Side-chain edits in a nanobody modelled against a LuxR-type helix-turn-helix protein

The surface covered by the starting nanobody (VHH) was largely helical, combining a hydrophobic patch near the target's N terminus, a charged stretch further along the chain and a nonpolar edge that reached the C-terminal tail. The target was an HTH luxR-type domain-containing protein from Streptosporangiaceae, possibly one domain of a longer chain. All structures and binding effects described here were computed, and none was measured.

Target sequence: MSFSEVVARSEVARSEVVRKELDIERAGLTDDELLLLAELAKGVTVDRVGRRLDVSGRTVRRRLRGICDRIGVATAIEAVAWAARRRLI

Starting nanobody sequence: EVQLVESGGGLVQPGGSLRLSCAASGRTFSIHTVGWFRQAPGQEREFVALISWSGSITDYSDSAKGRFTISRDNAKNTVYLQMNSLKPEDTGVYFCAAERRSPGLSDYWGQGTQVTVSS

The two are predicted to dock like this:
Amino acid sequence: MSFSEVVARSEVARSEVVRKELDIERAGLTDDELLLLAELAKGVTVDRVGRRLDVSGRTVRRRLRGICDRIGVATAIEAVAWAARRRLI
Amino acid sequence: EVQLVESGGGLVQPGGSLRLSCAASGRTFSIHTVGWFRQAPGQEREFVALISWSGSITDYSDSAKGRFTISRDNAKNTVYLQMNSLKPEDTGVYFCAAERRSPGLSDYWGQGTQVTVSS
């Protein structure tokens, strides 16, 4: 049984509220998206991030644009700063 | 590939206290919501407490509320469960788990630490 299933079994209505709050805290970003930002925070190039995540540099740039749009910033460095200020990375 | 290792379990008298630790290895930072769960023999695993990765959101089961406190230290990749006013009903194996927010991937679960509350 998964983490979410055990939590939901104990308090169904409350678990949905808590789930929404958890999603808002991360702006809905997935683990992979946050890992992408964490790698960028190390100061490595987009292409090196792609090699570390086993995706193309084009895929990294596409995902980064999606992240920026979702959290309301224009640039990768702003997204990294946003995540760091919230202690997401 | 995150491995979770629980510690701090043991035998304690009713009314006593224990502090459980959940240490993560394999990654240098924690990005996961972490929960504590427990299982008594012959029963299903039940939720005890959870904490968001920033620590700003916590939730507790009705049985834990007021007695247990969950906290985390992300610099140490560790989550704690402070258990006060322990009762025999709290006896069981305590597991920590880190929720994965990636489609198709299973959560990370620890091996568990035994907590026994008896006179």

Residues were numbered sequentially along each chain, without an antibody numbering scheme. At the outset, the binder's framework residues Phe37 and Phe47 covered the target helix bearing Phe3, Val6 and Val7. In CDR2, Ser52, Ser54 and Ser56 hydrogen-bonded to target Glu25, while CDR3 reached target Phe3, Asp23 and Asp31. Each candidate was made by editing the baseline, meaning the best design up to that point.

The candidate p.Ile31Tyr + p.Ser54Arg outperformed the starting design in silico. In CDR1, Ile31 had rested against target Asp31. Tyr31 kept its backbone hydrogen bond to target Arg26 and lay against target Leu34, Leu35 and Ala38, a nonpolar surface suited to a broad ring. In CDR2, Arg54 gave up the serine's hydrogen bond to target Glu25, but lay along Glu25 and Arg87 and bonded to the latter's backbone. This comparison could not apportion the gain, and both edits entered the baseline.

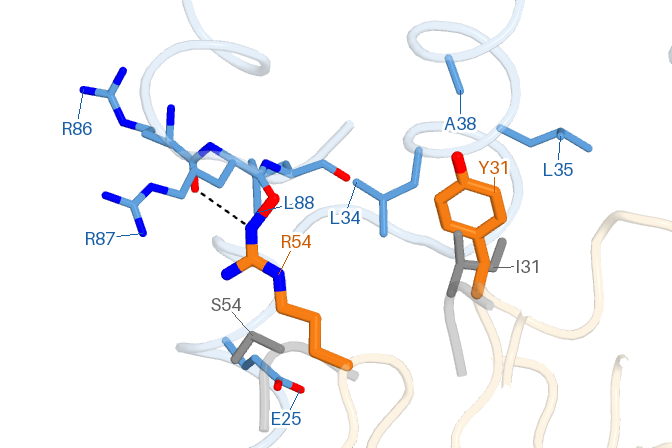
The edits p.Ile31Tyr + p.Ser54Arg, with old side chains in gray, new ones in orange and target residues, including Glu25, Leu34, Leu35, Ala38 and Arg87, in blue. Each close-up shows one of several predicted models, with close polar atoms joined by dashes; only those that persist from model to model count as bonds in the text.

With p.Asp107Ser, predicted binding was much weaker. Asp107 in CDR3 had touched target Phe3 and hydrogen-bonded to its backbone. The edited nanobody could not be placed reliably on the target, so there were no new contacts to interpret. The baseline kept Asp107.

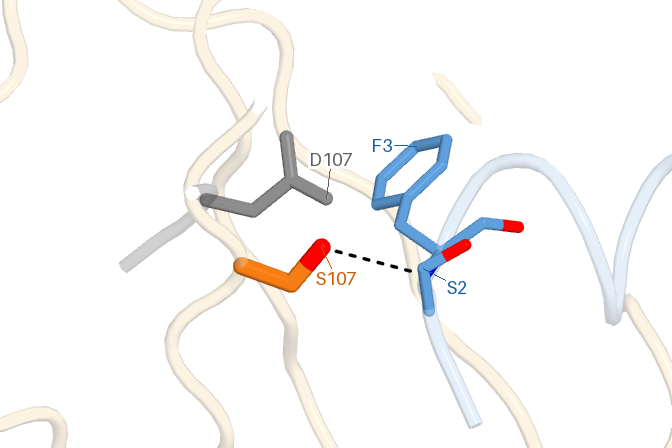
The edit p.Asp107Ser beside target Ser2 and Phe3.

The p.His32Ser candidate was expected to be a stronger binder. His32 in CDR1 had leaned on target Asp31, which the smaller serine hardly reached. Nearby, binder Tyr31 gained a hydrogen bond to the backbone of target Leu88, while binder Trp53 lost contact with target Leu34. Removing the ring may have let the loop settle more favorably, although the contacts gave no clear explanation. Ser32 was carried forward.

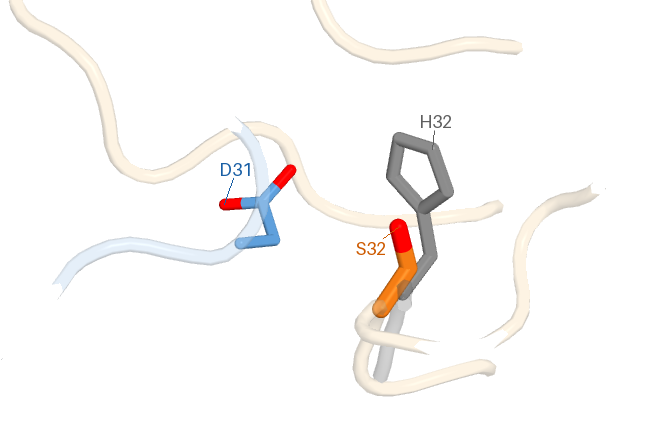
The edit p.His32Ser next to target Asp31.

Applied to this updated baseline, p.Asp107Ser underperformed by a wide margin in silico. Serine retained the hydrogen bond to the backbone of target Phe3, but its packing shifted from Phe3 to Ser2. Elsewhere, binder Trp53 lost contact with target Glu25 and Arg26, although binder Arg54 gained contacts near the target's tail. A hydrogen bond at position 107 was apparently not enough. The aspartate's charge may have mattered, since Phe3 lay at the start of a helix, where exposed backbone amides favor a carboxylate. The edit was discarded.

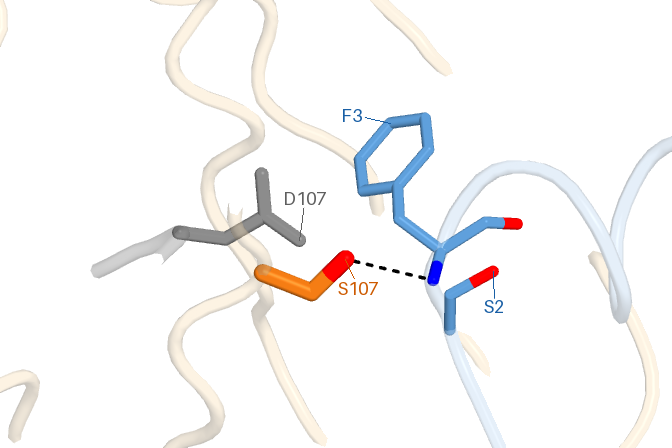
Target Ser2 and Phe3 around the edit p.Asp107Ser.

Predicted binding became stronger with p.Trp53Tyr. The CDR2 tryptophan had contacted target Glu25, Arg26 and Leu88. Tyrosine stayed against Glu25 and Arg26, reached Leu34 and hydrogen-bonded to the Leu88 backbone, suggesting that a ring with a polar tip suited this mixed surface. Binder Tyr31 lost its own bond to Leu88 but met target Ile89, and binder Arg100 gained a salt bridge with target Asp31. Tyr53 joined the baseline.

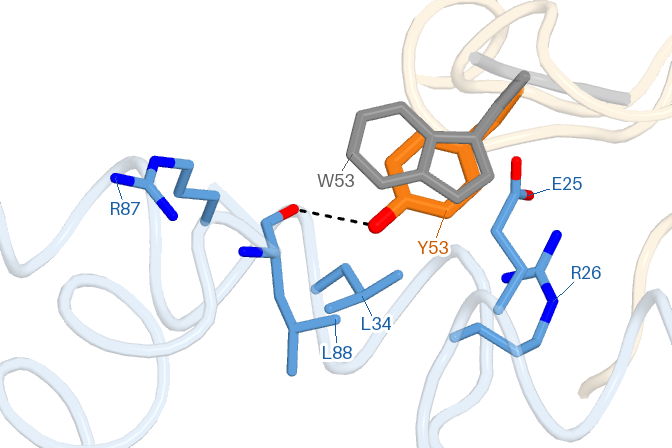
The edit p.Trp53Tyr among target Glu25, Arg26, Leu34 and Leu88.

The p.Arg54Leu candidate was expected to be a weaker binder. Arginine had spanned target Glu25 and Arg87, whereas leucine touched only Glu25. Binder Tyr31 also lost target Ile89, and binder Tyr53 lost Glu25. A shorter, uncharged side chain probably could neither reach the tail nor complement the acidic Glu25, and Arg54 was retained.

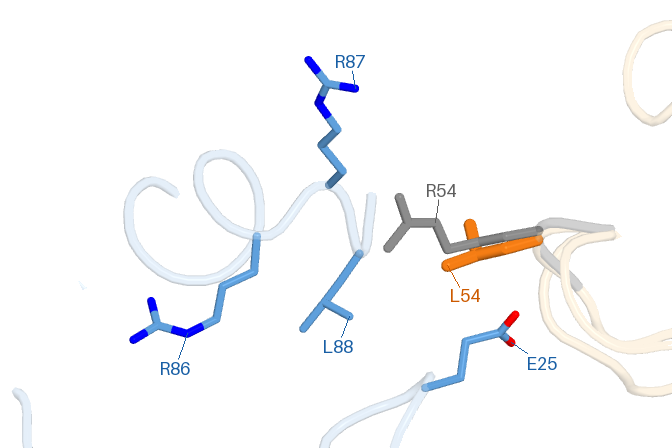
The edit p.Arg54Leu with target Glu25, Arg86, Arg87 and Leu88.

The pair p.Arg27Ser + p.Leu50Ile underperformed the baseline in silico. Shortening Arg27 in CDR1 all but removed its contact with target Leu35. In CDR2, Leu50 had sat against target Val7 and Val18, while isoleucine, which branches closer to the backbone, met Phe3 instead. Either change could have cost useful packing, but they were not tested separately. Neither was kept.

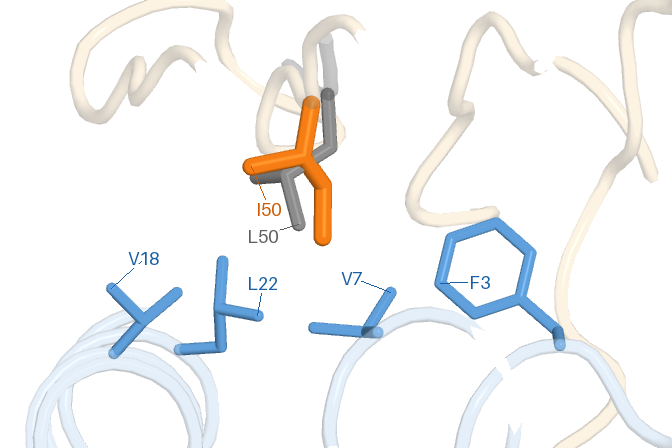
The edit p.Leu50Ile facing target Phe3, Val7, Val18 and Leu22.

With p.Arg101Asn, predicted binding was essentially unchanged. Arg101 in CDR3 had formed a salt bridge with target Asp23, but also lay near the positive charges of target Arg19 and Arg26. Asparagine hydrogen-bonded to Arg26 and preserved the contact with target Thr30 and the backbone bond to target Asp31. Relief from repulsion and the new bond may have offset the lost salt bridge. The baseline stayed as it was.

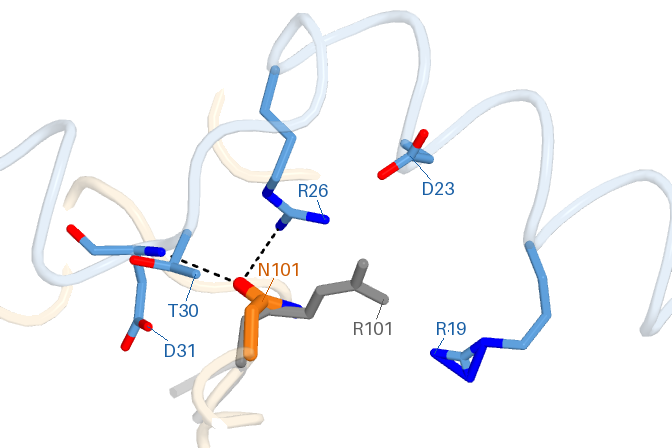
The edit p.Arg101Asn amid target Arg19, Asp23, Arg26, Thr30 and Asp31.

The edit p.Tyr53Asn gave what was expected to be a far weaker binder. Tyrosine had linked target Glu25, Arg26 and Leu34 with the Leu88 backbone. Asparagine was plausibly too small to do the same, but the modelled complex was too uncertain to confirm this. Tyr53 remained.

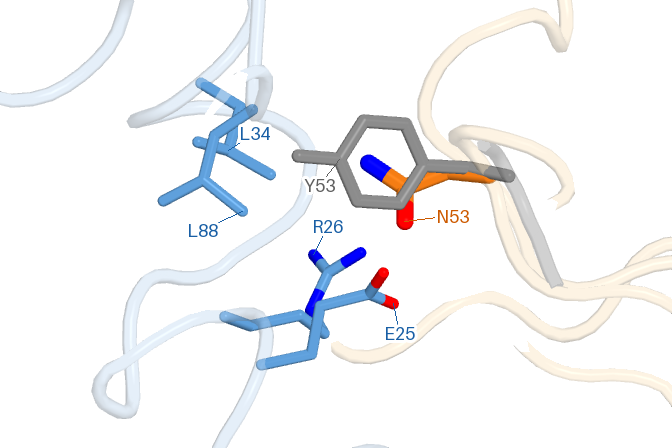
The edit p.Tyr53Asn near target Glu25, Arg26, Leu34 and Leu88.

In silico, p.Asp107Trp underperformed heavily. The aspartate's contacts with target Phe3 disappeared, and tryptophan lay against a different patch, target Leu40, Ala76 and Ile77. Binder Tyr31 lost target Ala38 and Ile89, and binder Thr33 lost target Leu22. The bulky ring seemed to have shifted the binding arrangement, with the new hydrophobic contacts failing to compensate. The edit was dropped.

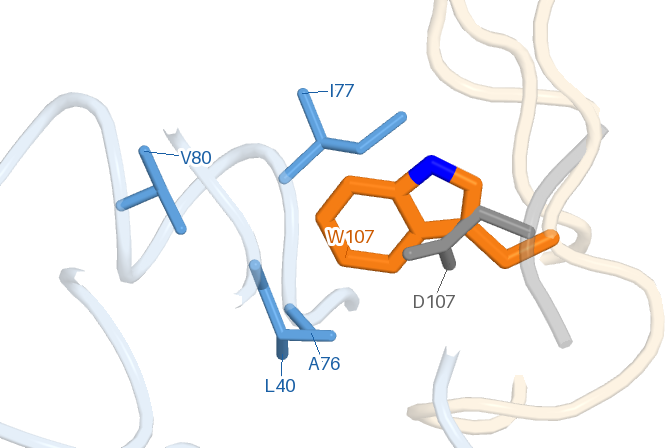
The edit p.Asp107Trp with target Leu40, Ala76, Ile77 and Val80, the previous binder being superimposed on the new pose.

The p.Asp59Met candidate outperformed the baseline in silico. Asp59 in CDR2 had formed a salt bridge with target Arg14 and touched target Val18, and methionine packed against both residues. Binder Leu50 meanwhile exchanged its contact with Val18 for one with target Phe3. A flexible nonpolar chain probably suited the valine and the arginine's hydrocarbon stem better than a carboxylate, which is costly to remove from water. Met59 was adopted.

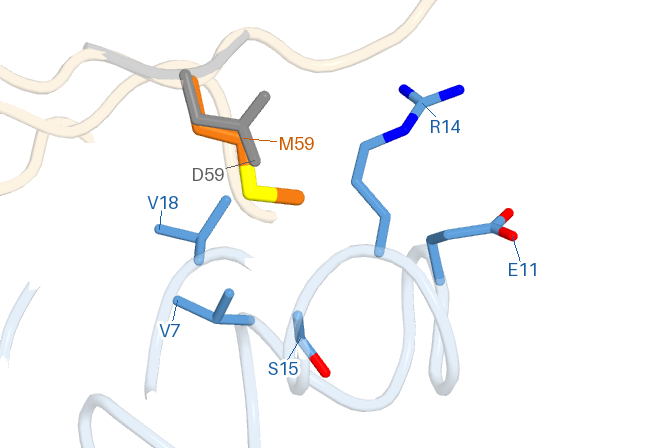
The edit p.Asp59Met alongside target Val7, Glu11, Arg14, Ser15 and Val18.

For p.Gly35Phe, predicted binding was far weaker. Gly35, at the end of CDR1, had only grazed target Phe3, and the new ring contacted both Phe3 and Val7. However, binder Thr33 lost Phe3, and binder Phe37 and Phe47 lost Val7. The added bulk appeared to displace existing hydrophobic packing, and the baseline kept its glycine.

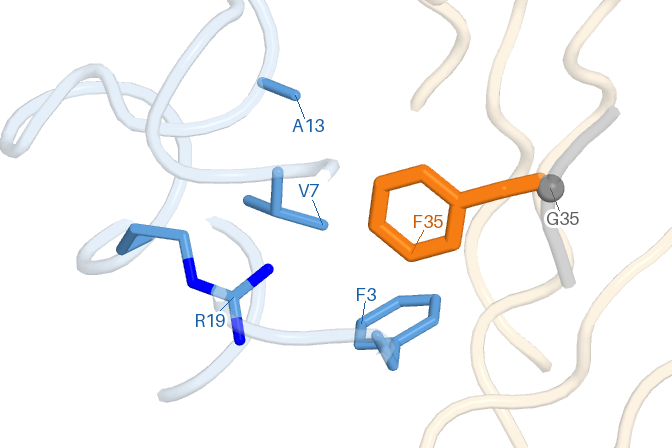
The edit p.Gly35Phe with target Phe3, Val7, Ala13 and Arg19.

The edit p.Glu99Asp weakened predicted binding. Glu99 in CDR3 had touched target Phe3, hydrogen-bonded to Ser4 and formed a salt bridge with Arg19. Aspartate kept only the Phe3 contact, and binder Arg100 and Arg101 lost polar links to target Asp31. With the same charge but one methylene fewer, it probably fell short of the glutamate's partners. Glu99 was kept.

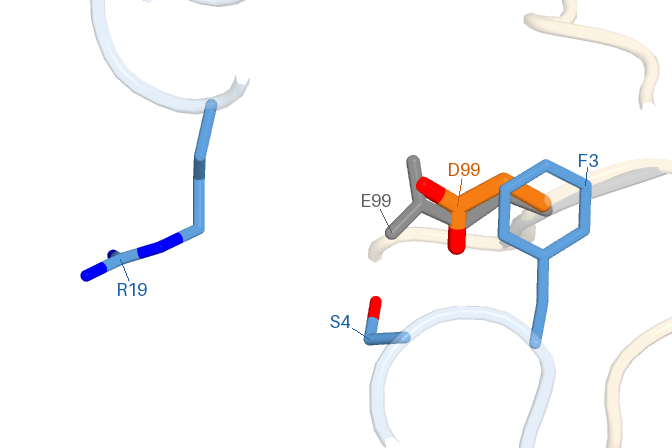
The edit p.Glu99Asp beside target Phe3, Ser4 and Arg19.

The reversion p.Tyr31Ile was expected to yield a much weaker binder. Tyrosine had spread across target Asp31, Leu34, Leu35, Ala38 and Ile89, whereas isoleucine retained only Leu34 and the backbone bond to target Arg26. Binder Arg100 also lost its salt bridges to target Asp31 and Asp32. This single edit isolated the value of Tyr31 in the current baseline, which likely came from its broad coverage and its support of neighboring contacts. The tyrosine stayed.

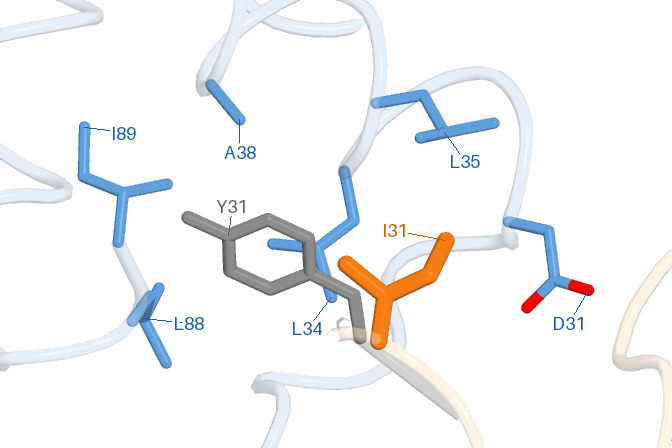
The edit p.Tyr31Ile against target Asp31, Leu34, Leu35, Ala38 and Ile89.

The p.Asp107Asn candidate greatly underperformed in silico. Asparagine still touched target Phe3 but no longer bonded to its backbone, and binder Glu99 lost its salt bridge with target Arg19. Because asparagine is close to aspartate in size, the result pointed to a need for the carboxylate itself, in keeping with the serine and tryptophan variants. Asp107 was retained.

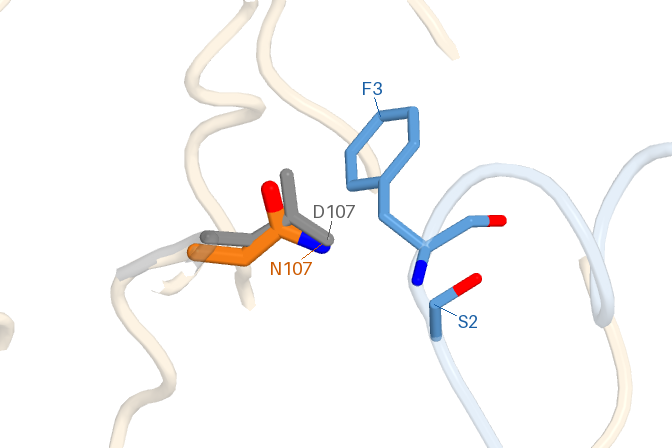
The edit p.Asp107Asn next to target Ser2 and Phe3.

After p.Tyr53Thr, predicted binding was much weaker. Threonine hydrogen-bonded to target Glu25 through its side chain and backbone, but gave up the ring's contacts with target Arg26, Leu34 and Leu88. Binder Tyr31 also lost its backbone bond to Arg26. Together with the asparagine result, this suggested that small polar residues could not replace an aromatic ring here. The edit was not adopted.

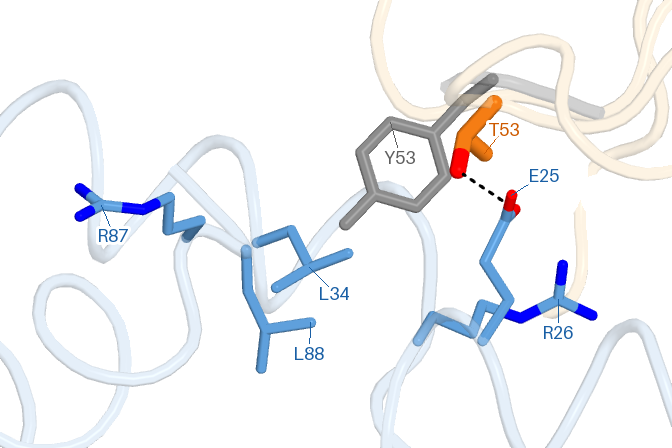
The edit p.Tyr53Thr among target Glu25, Arg26, Leu34 and Leu88.

The best design overall carried p.Ile31Tyr + p.His32Ser + p.Trp53Tyr + p.Ser54Arg + p.Asp59Met. It far outperformed the starting nanobody in silico, and its interface was modelled with confidence.

Final nanobody sequence: EVQLVESGGGLVQPGGSLRLSCAASGRTFSYSTVGWFRQAPGQEREFVALISYRGSITMYSDSAKGRFTISRDNAKNTVYLQMNSLKPEDTGVYFCAAERRSPGLSDYWGQGTQVTVSS

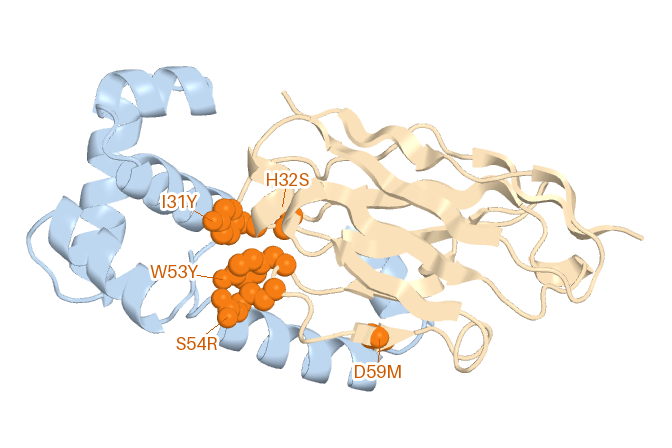
The whole final complex, with the target in pale blue, the binder in pale orange and side chains that differ from the start as orange spheres.

Taken together, the predictions favored a binder that held both the target's N-terminal helix and the surface beside its C-terminal tail. At the helix, they favored aspartate at binder position 107 for the Phe3 backbone, the reach of glutamate at 99, and glycine at 35, leaving room for binder Thr33, Phe37 and Phe47 to pack. Toward the tail, they favored tyrosine at 31 over target Leu34, Leu35 and Ala38, an aromatic residue at 53, preferably tyrosine, and the long, basic arginine at 54. Nonpolar methionine was preferred to aspartate at 59 and small serine to histidine at 32, while 101 accepted arginine or asparagine. The predictions argued against uncharged replacements at 107, bulk at 35, small polar residues at 53 and shorter side chains at 31, 54 or 99, even where such edits made new contacts of their own.